Our target is a DUF6966 domain-containing protein from Paraburkholderia.

Here is its sequence: MPSEIDALAQMLDQAEALLRSYGQVRCAEWLTKDARLIRSLDGYGLEHLLSAYGGMGSLNDVVLQRSNGGAGVLLDVCDKGLFDKLRSEIYDLARGLRTGKSK

And here is the minibinder we start from: MAERFLELVREFSEAVESGRASAGELRRMIREMERALKEVRRLARRREAEAGGEAGRRRFRRALEEYRTAILLLSYMKRELRKALKRMAA

Co-folded model of the target and the binder:
Amino acid sequence: MPSEIDALAQMLDQAEALLRSYGQVRCAEWLTKDARLIRSLDGYGLEHLLSAYGGMGSLNDVVLQRSNGGAGVLLDVCDKGLFDKLRSEIYDLARGLRTGKSK
Amino acid sequence: MAERFLELVREFSEAVESGRASAGELRRMIREMERALKEVRRLARRREAEAGGEAGRRRFRRALEEYRTAILLLSYMKRELRKALKRMAA
């Protein structure tokens, strides 16, 4: 069973890959940096990750859209659901770690 | 083992959130965080050496992960203290 730190980094990798596949390169690079910092136990990674959830251009503003209709629409819906889940779980775990209330 | 370090993070977080810490108190807290980081890193290295390898790491997994969590959070709290001190100097 992975540690909470490893689980967080793994979710960041998954979110990064999904974002990159949709051309969201800037957001993907943000999460790549955070995953690296968190794996090295650098608290800046946690600070930088949580700052990505606020303000304009935050992770909360990201739209996963590749197709404009057509055969890929169902895949885009599934990927949006996955990203929404990852985004929420990443935030919850990062916040839980910050407060020392993680399970 | 690592519980003491997590309690320190909580205590200092509460002190910063209260807004009543002086610049001198913040500098003292930063020095305490630096000492705590040095100590927890030393303890983590020693425990990892005592574990000896992959089998040993499985046996001591919880303790090693607690030290990793403490290192991350102490690193984070030290940054928060420095930001609070910088805000007072501005």

All the structures and binding outcomes we discuss are computational predictions, and none has been measured.

In round one, the binder takes two mutations in helix 3, L72R and R79T. The modelled interface deteriorates sharply. Originally, L72 rests against the target's I5 and L41, while R79 lies against target Y44 and forms a salt bridge with target E47. The variant cannot be placed reliably on the target. Putting a charge into a greasy patch could explain that, as could removing the salt bridge, and we keep the starting design as the running best.

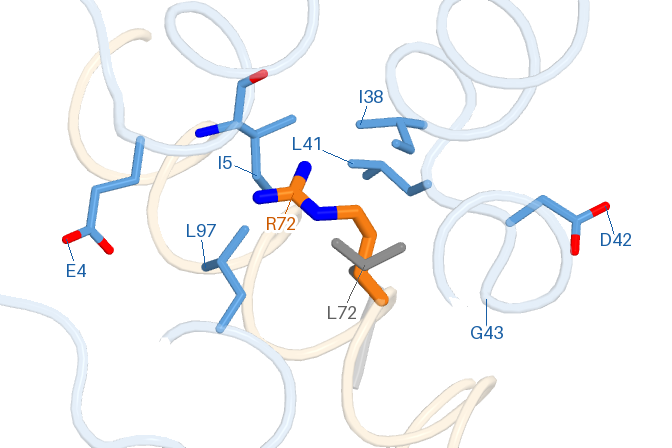
L72R, overlaid on the earlier design's pose, with the old side chain in gray, the new one in orange, and target residues including I5, I38 and L41 in blue. These views use one predicted model apiece and draw its polar contacts as dashes; the text follows the consensus of the predictions, so the two can differ.

Round two tries K86R, near the end of the binder's helix 3, and the modelled interface is essentially unchanged. Neither lysine nor arginine makes a lasting contact with the target here, and the charge stays the same. We keep K86.

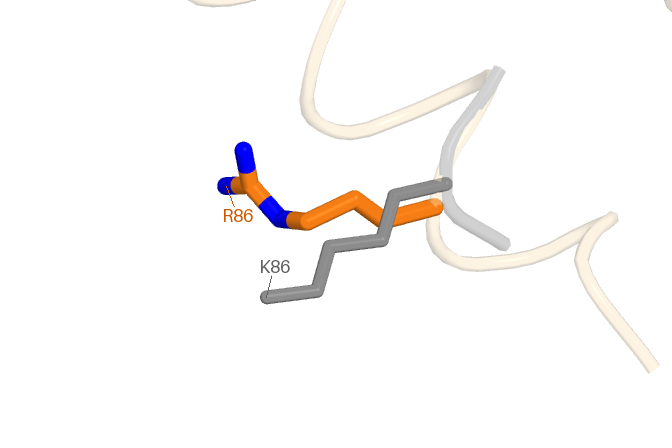
K86R on the binder, with no target residue near enough to be drawn.

Round three pairs E65D with E80Q, both in helix 3. The modelled interface improves greatly, and this becomes the running best. Each glutamate sat near a negative charge on the target, E65 near D6 and E80 near E47. The shorter D65 gives up a hydrogen bond to target S3 but still touches it, and no longer crowds D6. The neutral Q80 just grazes E47. Over in helix 1, binder R10 gains a hydrogen bond to the backbone of target G100. Relief of charge repulsion is a likely explanation, though we cannot divide the credit between the mutations.

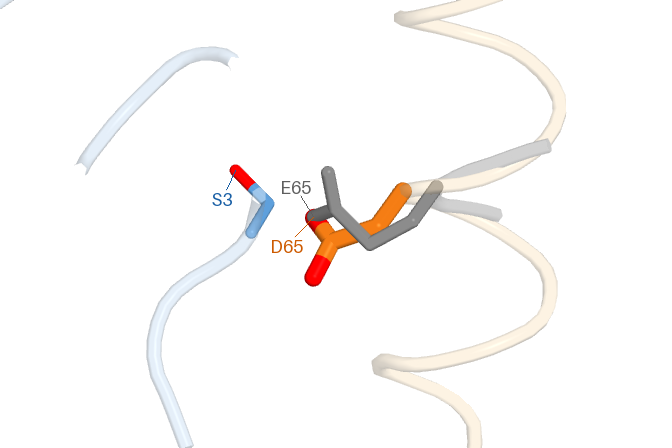
E65D on the binder, beside target S3.

With L73Y and Y76H in round four, the modelled interface deteriorates severely, and we keep neither. In the running best, these helix 3 residues cover a broad area: L73 meets target L97, and Y76 lies across target G43, L46, E47 and R98. The variant has no dependable docked arrangement. Perhaps tyrosine is too bulky at 73, or histidine too small and polar at 76.

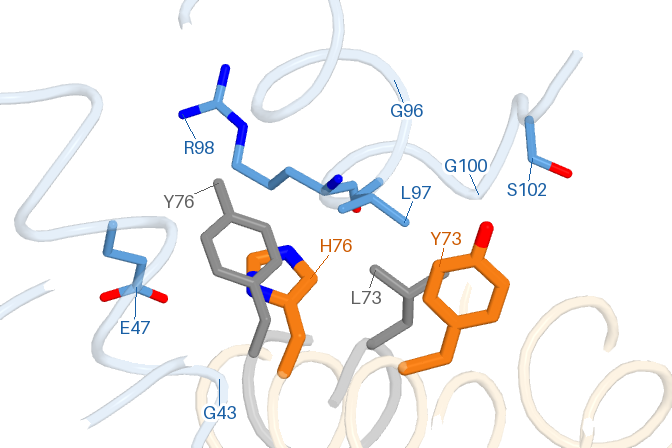
Y76H and L73Y, with target residues including G43, E47, L97 and R98.

Round five brings E17Q, in helix 1, which leaves the modelled interface about where it was. Neither side chain holds a contact with the target, so removing this charge seems to have little to act on. The running best keeps E17.

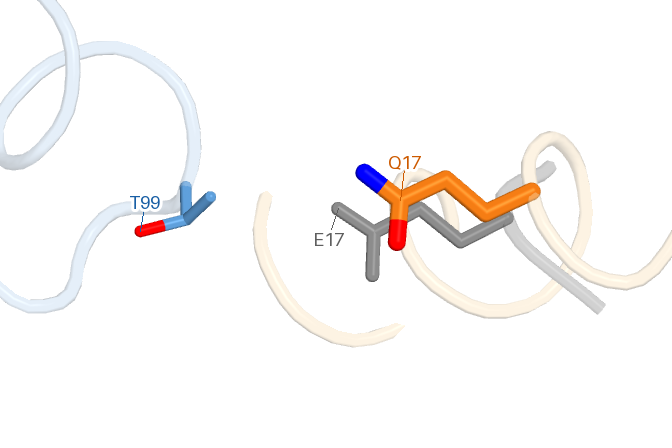
E17Q on the binder, shown with target T99.

In round six we have Y76A and R79Q, and the modelled interface deteriorates. Alanine reaches only target G43, losing the ring's contacts with L46, E47 and R98. Glutamine at 79 still leans on target Y44 but cannot form the salt bridge to E47. Binder Q80 picks up a hydrogen bond to E47, while binder R68 loses touch with target I5. The new bond apparently does not repay the losses, and both mutations are dropped.

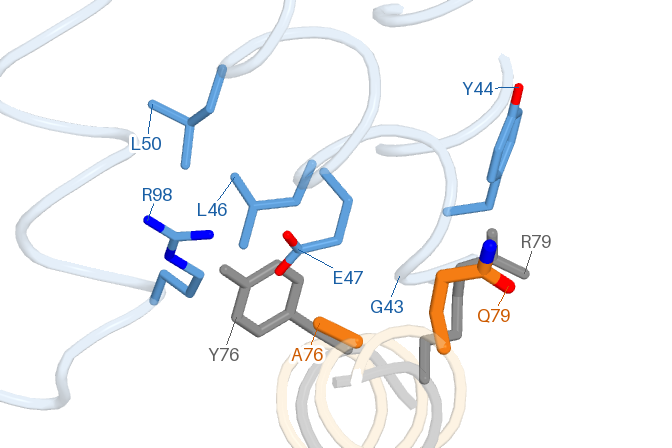
Y76A and R79Q, with target residues including G43, Y44, L46, E47 and R98.

Round seven combines L6F in helix 1 with A44I in helix 2. Here the modelled interface improves, and both mutations join the running best. Where L6 had no stable contact, the larger phenylalanine reaches target K101, and an aromatic ring can sit well against the hydrocarbon stretch of a lysine. Binder position 44 has no regular partner on the target before or after. That points toward F6, although an effect of I44 within the binder remains possible.

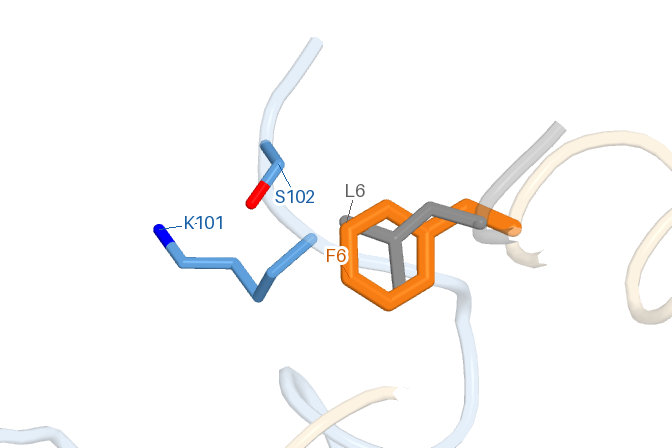
L6F on the binder, with target K101 and S102.

For round eight, the mutations are L72R and L73V, and the modelled interface deteriorates drastically. The leucines had supplied nonpolar contact, L72 with target I5 and L41, and L73 with target L97 and G100. Without them, the prediction settles on no clear placement. This echoes round one and suggests that arginine suits position 72 poorly, but the shorter valine may also contribute. Both leucines stay.

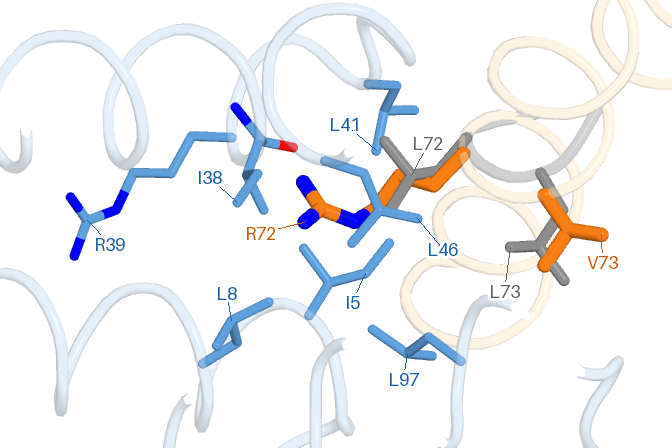
L72R and L73V, overlaid on the earlier design's pose, with target residues including I5, L41, L46 and L97.

Round nine shortens a single side chain with Q80N. The modelled interface deteriorates. Glutamine only brushed target E47, and asparagine has no persistent contact at all; nearby, binder Y76 loses its contact with target G43. The extra length may help this part of the helix sit properly, though such small changes explain the result only partly. We keep Q80.

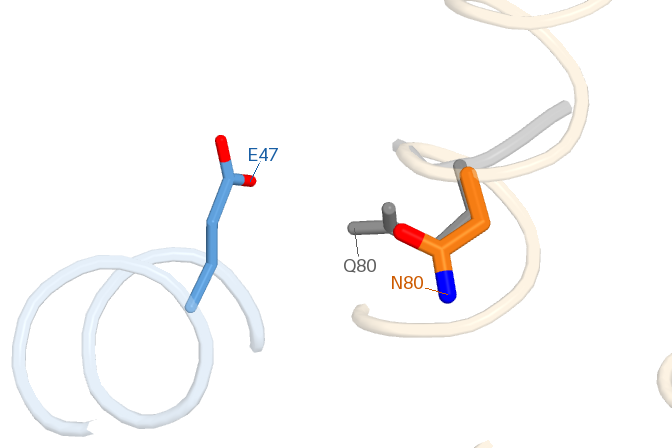
Q80N on the binder, with target E47.

Round ten tests L73W alone, and the modelled interface deteriorates steeply. Leucine sat against target L97 and G100. Tryptophan instead lies along target R98, T99 and G100 and makes a hydrogen bond to the backbone of R98, while binder L72 gains contact with target L46. So added contacts need not make a better design. The fit against L97 may matter more, or the large ring may disturb the neighboring target loop. L73 stays.

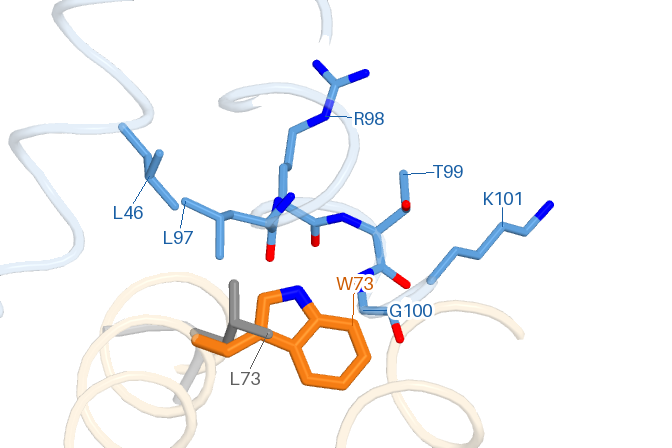
L73W among target residues including L97, R98, T99 and G100.

In round eleven, R10W comes together with R79N. The modelled interface deteriorates, so neither is carried forward. At binder position 10, a hydrogen bond to the backbone of target G100 is exchanged for one to the backbone of T99. The short, neutral N79 only skims target D42, G43, Y44 and E47, losing arginine's close fit and salt bridge. Binder L73 also shifts from target L97 to R98. Either mutation could be responsible.

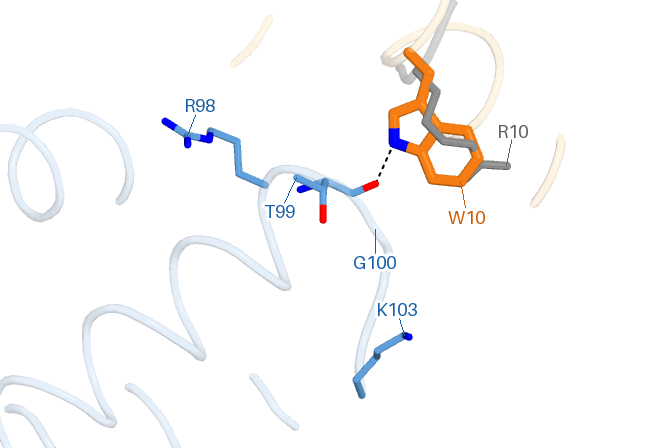
R10W, with target R98, T99, G100 and K103.

Round twelve makes F6L and Y76W, and we see the modelled interface deteriorate. Going back to leucine removes the contact with target K101. Tryptophan at 76 keeps target G43 and R98 but loses L46 and E47, so the bigger ring seems to match this surface less well than tyrosine. We cannot separate the two effects, and the running best stands.

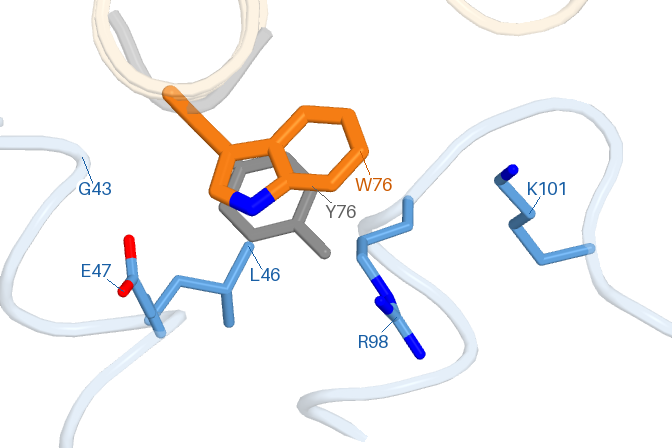
Y76W, with target residues including G43, L46, E47 and R98.

The mutation in round thirteen is E66Q, in helix 3. The modelled interface deteriorates dramatically, with no trustworthy placement of the binder. Yet E66 makes only a glancing contact with target S102, so the contacts do not explain a loss this large. We retain the glutamate.

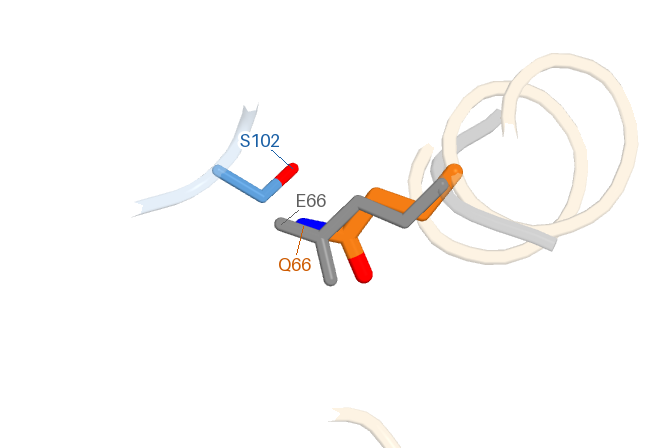
E66Q, overlaid on the earlier design's pose, with target S102.

Round fourteen tries M77T, also in helix 3, and the modelled interface improves, giving us a new running best. Methionine had no consistent contact, and threonine only grazes target R98. The clearer gains are in the binder's helix 1, where F6 now meets target K103, V9 meets T99, and R10 meets K101. The effect therefore looks indirect: a smaller side chain at 77 may let helix 1 and this target loop settle together.

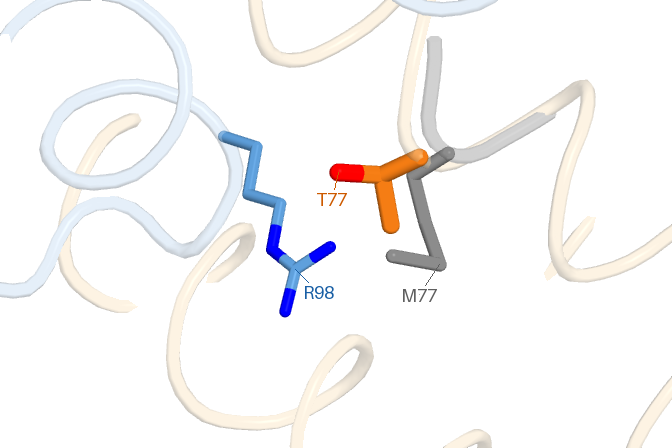
M77T on the binder, with target R98.

With R79H in round fifteen, the modelled interface deteriorates. Histidine touches target Y44 and E47, but it is shorter than arginine and usually uncharged, and the salt bridge disappears. Although binder Q80 gains a hydrogen bond to E47, helix 1 loosens: F6 leaves target K103, V9 leaves T99, and R10 loses its hydrogen bond to G100. Because position 79 changes alone here, we have direct support for keeping arginine, probably for its reach and charge.

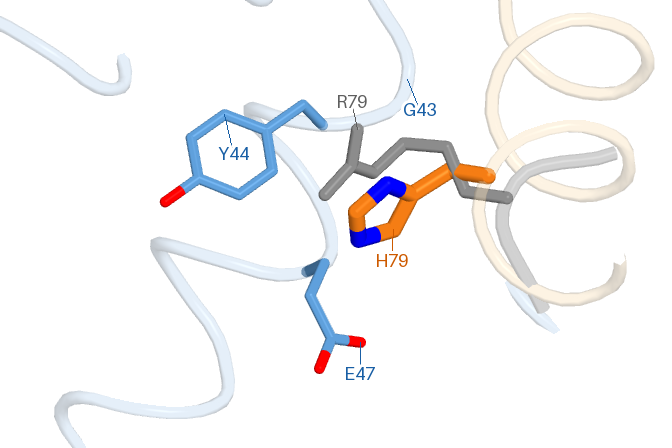
R79H, with target G43, Y44 and E47.

Round sixteen puts V9S and S13E into helix 1. The modelled interface deteriorates. Both original residues rested on target T99. Now S9 has no firm contact, while E13 forms a salt bridge with target R98, as does binder E17, and binder L72 gains contact with target D42. Meanwhile binder R10 loses its hold on target G100 and K101, including the backbone hydrogen bond. The new salt bridges appear to be worth less than the close fit along the loop, and we keep V9 and S13.

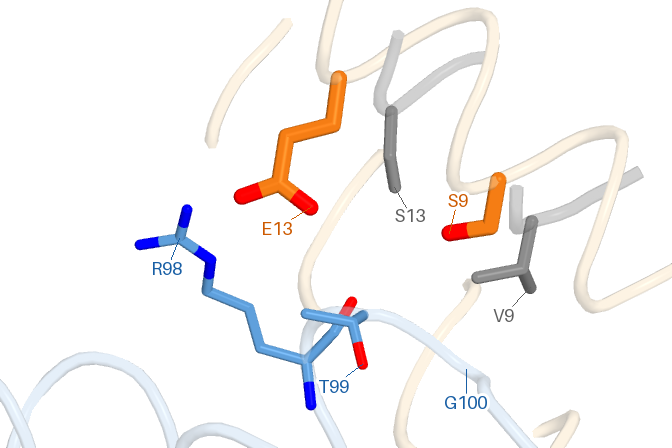
S13E and V9S, with target R98, T99 and G100.

In round seventeen, F6L is paired with R20K, which sits in a binder loop, and the modelled interface deteriorates. Position 20 makes no sustained contact in either form. Leucine at 6 loses target K103, and binder V9 and R10 lose their packing along T99, G100 and K101. Binder R68 gains a hydrogen bond to target S3 and contact with I5, evidently without making up the difference. Losing the phenylalanine is the likelier cause, though it is not tested alone. Neither mutation is kept.

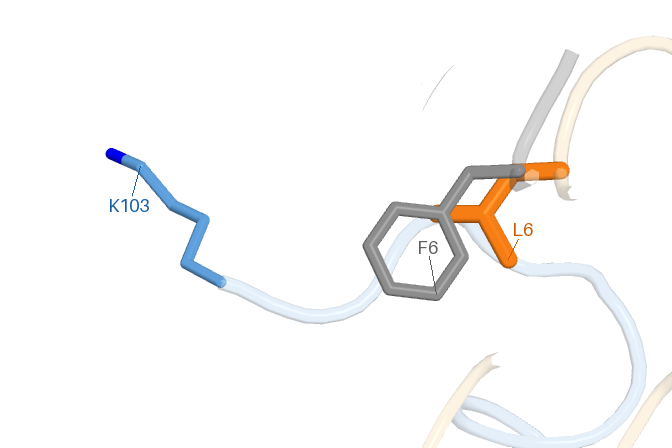
F6L on the binder, with target K103.

Round eighteen replaces two helix 3 arginines, through R68L and R79Q. The modelled interface deteriorates heavily, and no convincing complex emerges. R68 had formed a salt bridge with target D6 while lying against L41, and R79 had done likewise with E47 and Y44. Removing charge pairs at separate points along the helix plausibly leaves it poorly anchored. Both arginines remain in the running best.

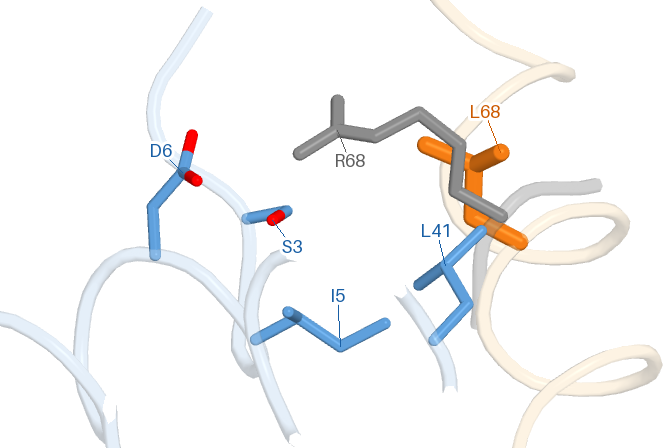
R68L, with target S3, I5, D6 and L41.

Round nineteen tries S75T in helix 3, and the modelled interface holds about level. Both side chains carry a hydroxyl, and both make a hydrogen bond to the backbone of target G43. Binder L72 gains contact with target I38, and binder Q80 a hydrogen bond to E47, without a clear benefit. We stay with serine.

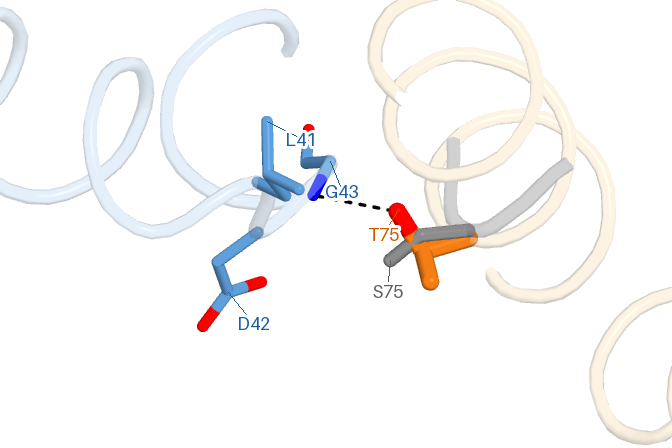
S75T, with target L41, D42 and G43.

The best design overall is therefore the one from round fourteen, carrying L6F, A44I, E65D, M77T and E80Q. Its modelled interface is greatly improved over the start and is predicted with confidence.

Here is its sequence: MAERFFELVREFSEAVESGRASAGELRRMIREMERALKEVRRLIRRREAEAGGEAGRRRFRRALDEYRTAILLLSYTKRQLRKALKRMAA

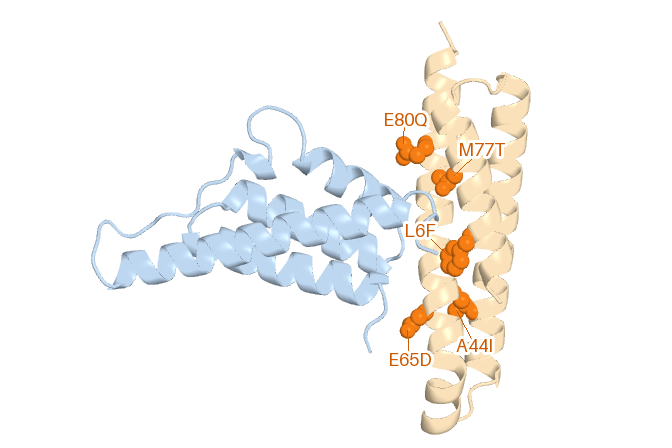
The whole final complex, with the target in pale blue, the binder in pale orange, and side chains that differ from the start as orange spheres.

So what does this target want from a binder? The predictions favor a helix with a nonpolar center and positive charges on either side. On the binder's helix 3, I71 and L72 cover target L41, with L72 also reaching I5. A leucine at 73 fits target L97, a tyrosine at 76 spans G43, L46, E47 and R98, and a small hydroxyl side chain at 75, serine or threonine, bonds to the backbone of G43. Around that center, binder R68 pairs with target D6, and binder R79 and K83 with target E47. Near those same acids, the favored combination is a short aspartate at 65 and a neutral glutamine at 80.

The predictions also favor a close fit between helix 1 and the target loop from T99 to K103. That means an aromatic ring at binder position 6, valine and serine at 9 and 13, and an arginine at 10 that reaches the loop's backbone, apparently helped by threonine at 77. Glutamate is preferred to glutamine at 66, for reasons the contacts leave open.

What they disfavor, on the evidence of single mutations, is tryptophan at 73, histidine at 79 and asparagine at 80. Paired mutations add less certain warnings against putting a charge at 72, replacing F6, R68 or Y76, or trading the fit along the target loop for new salt bridges.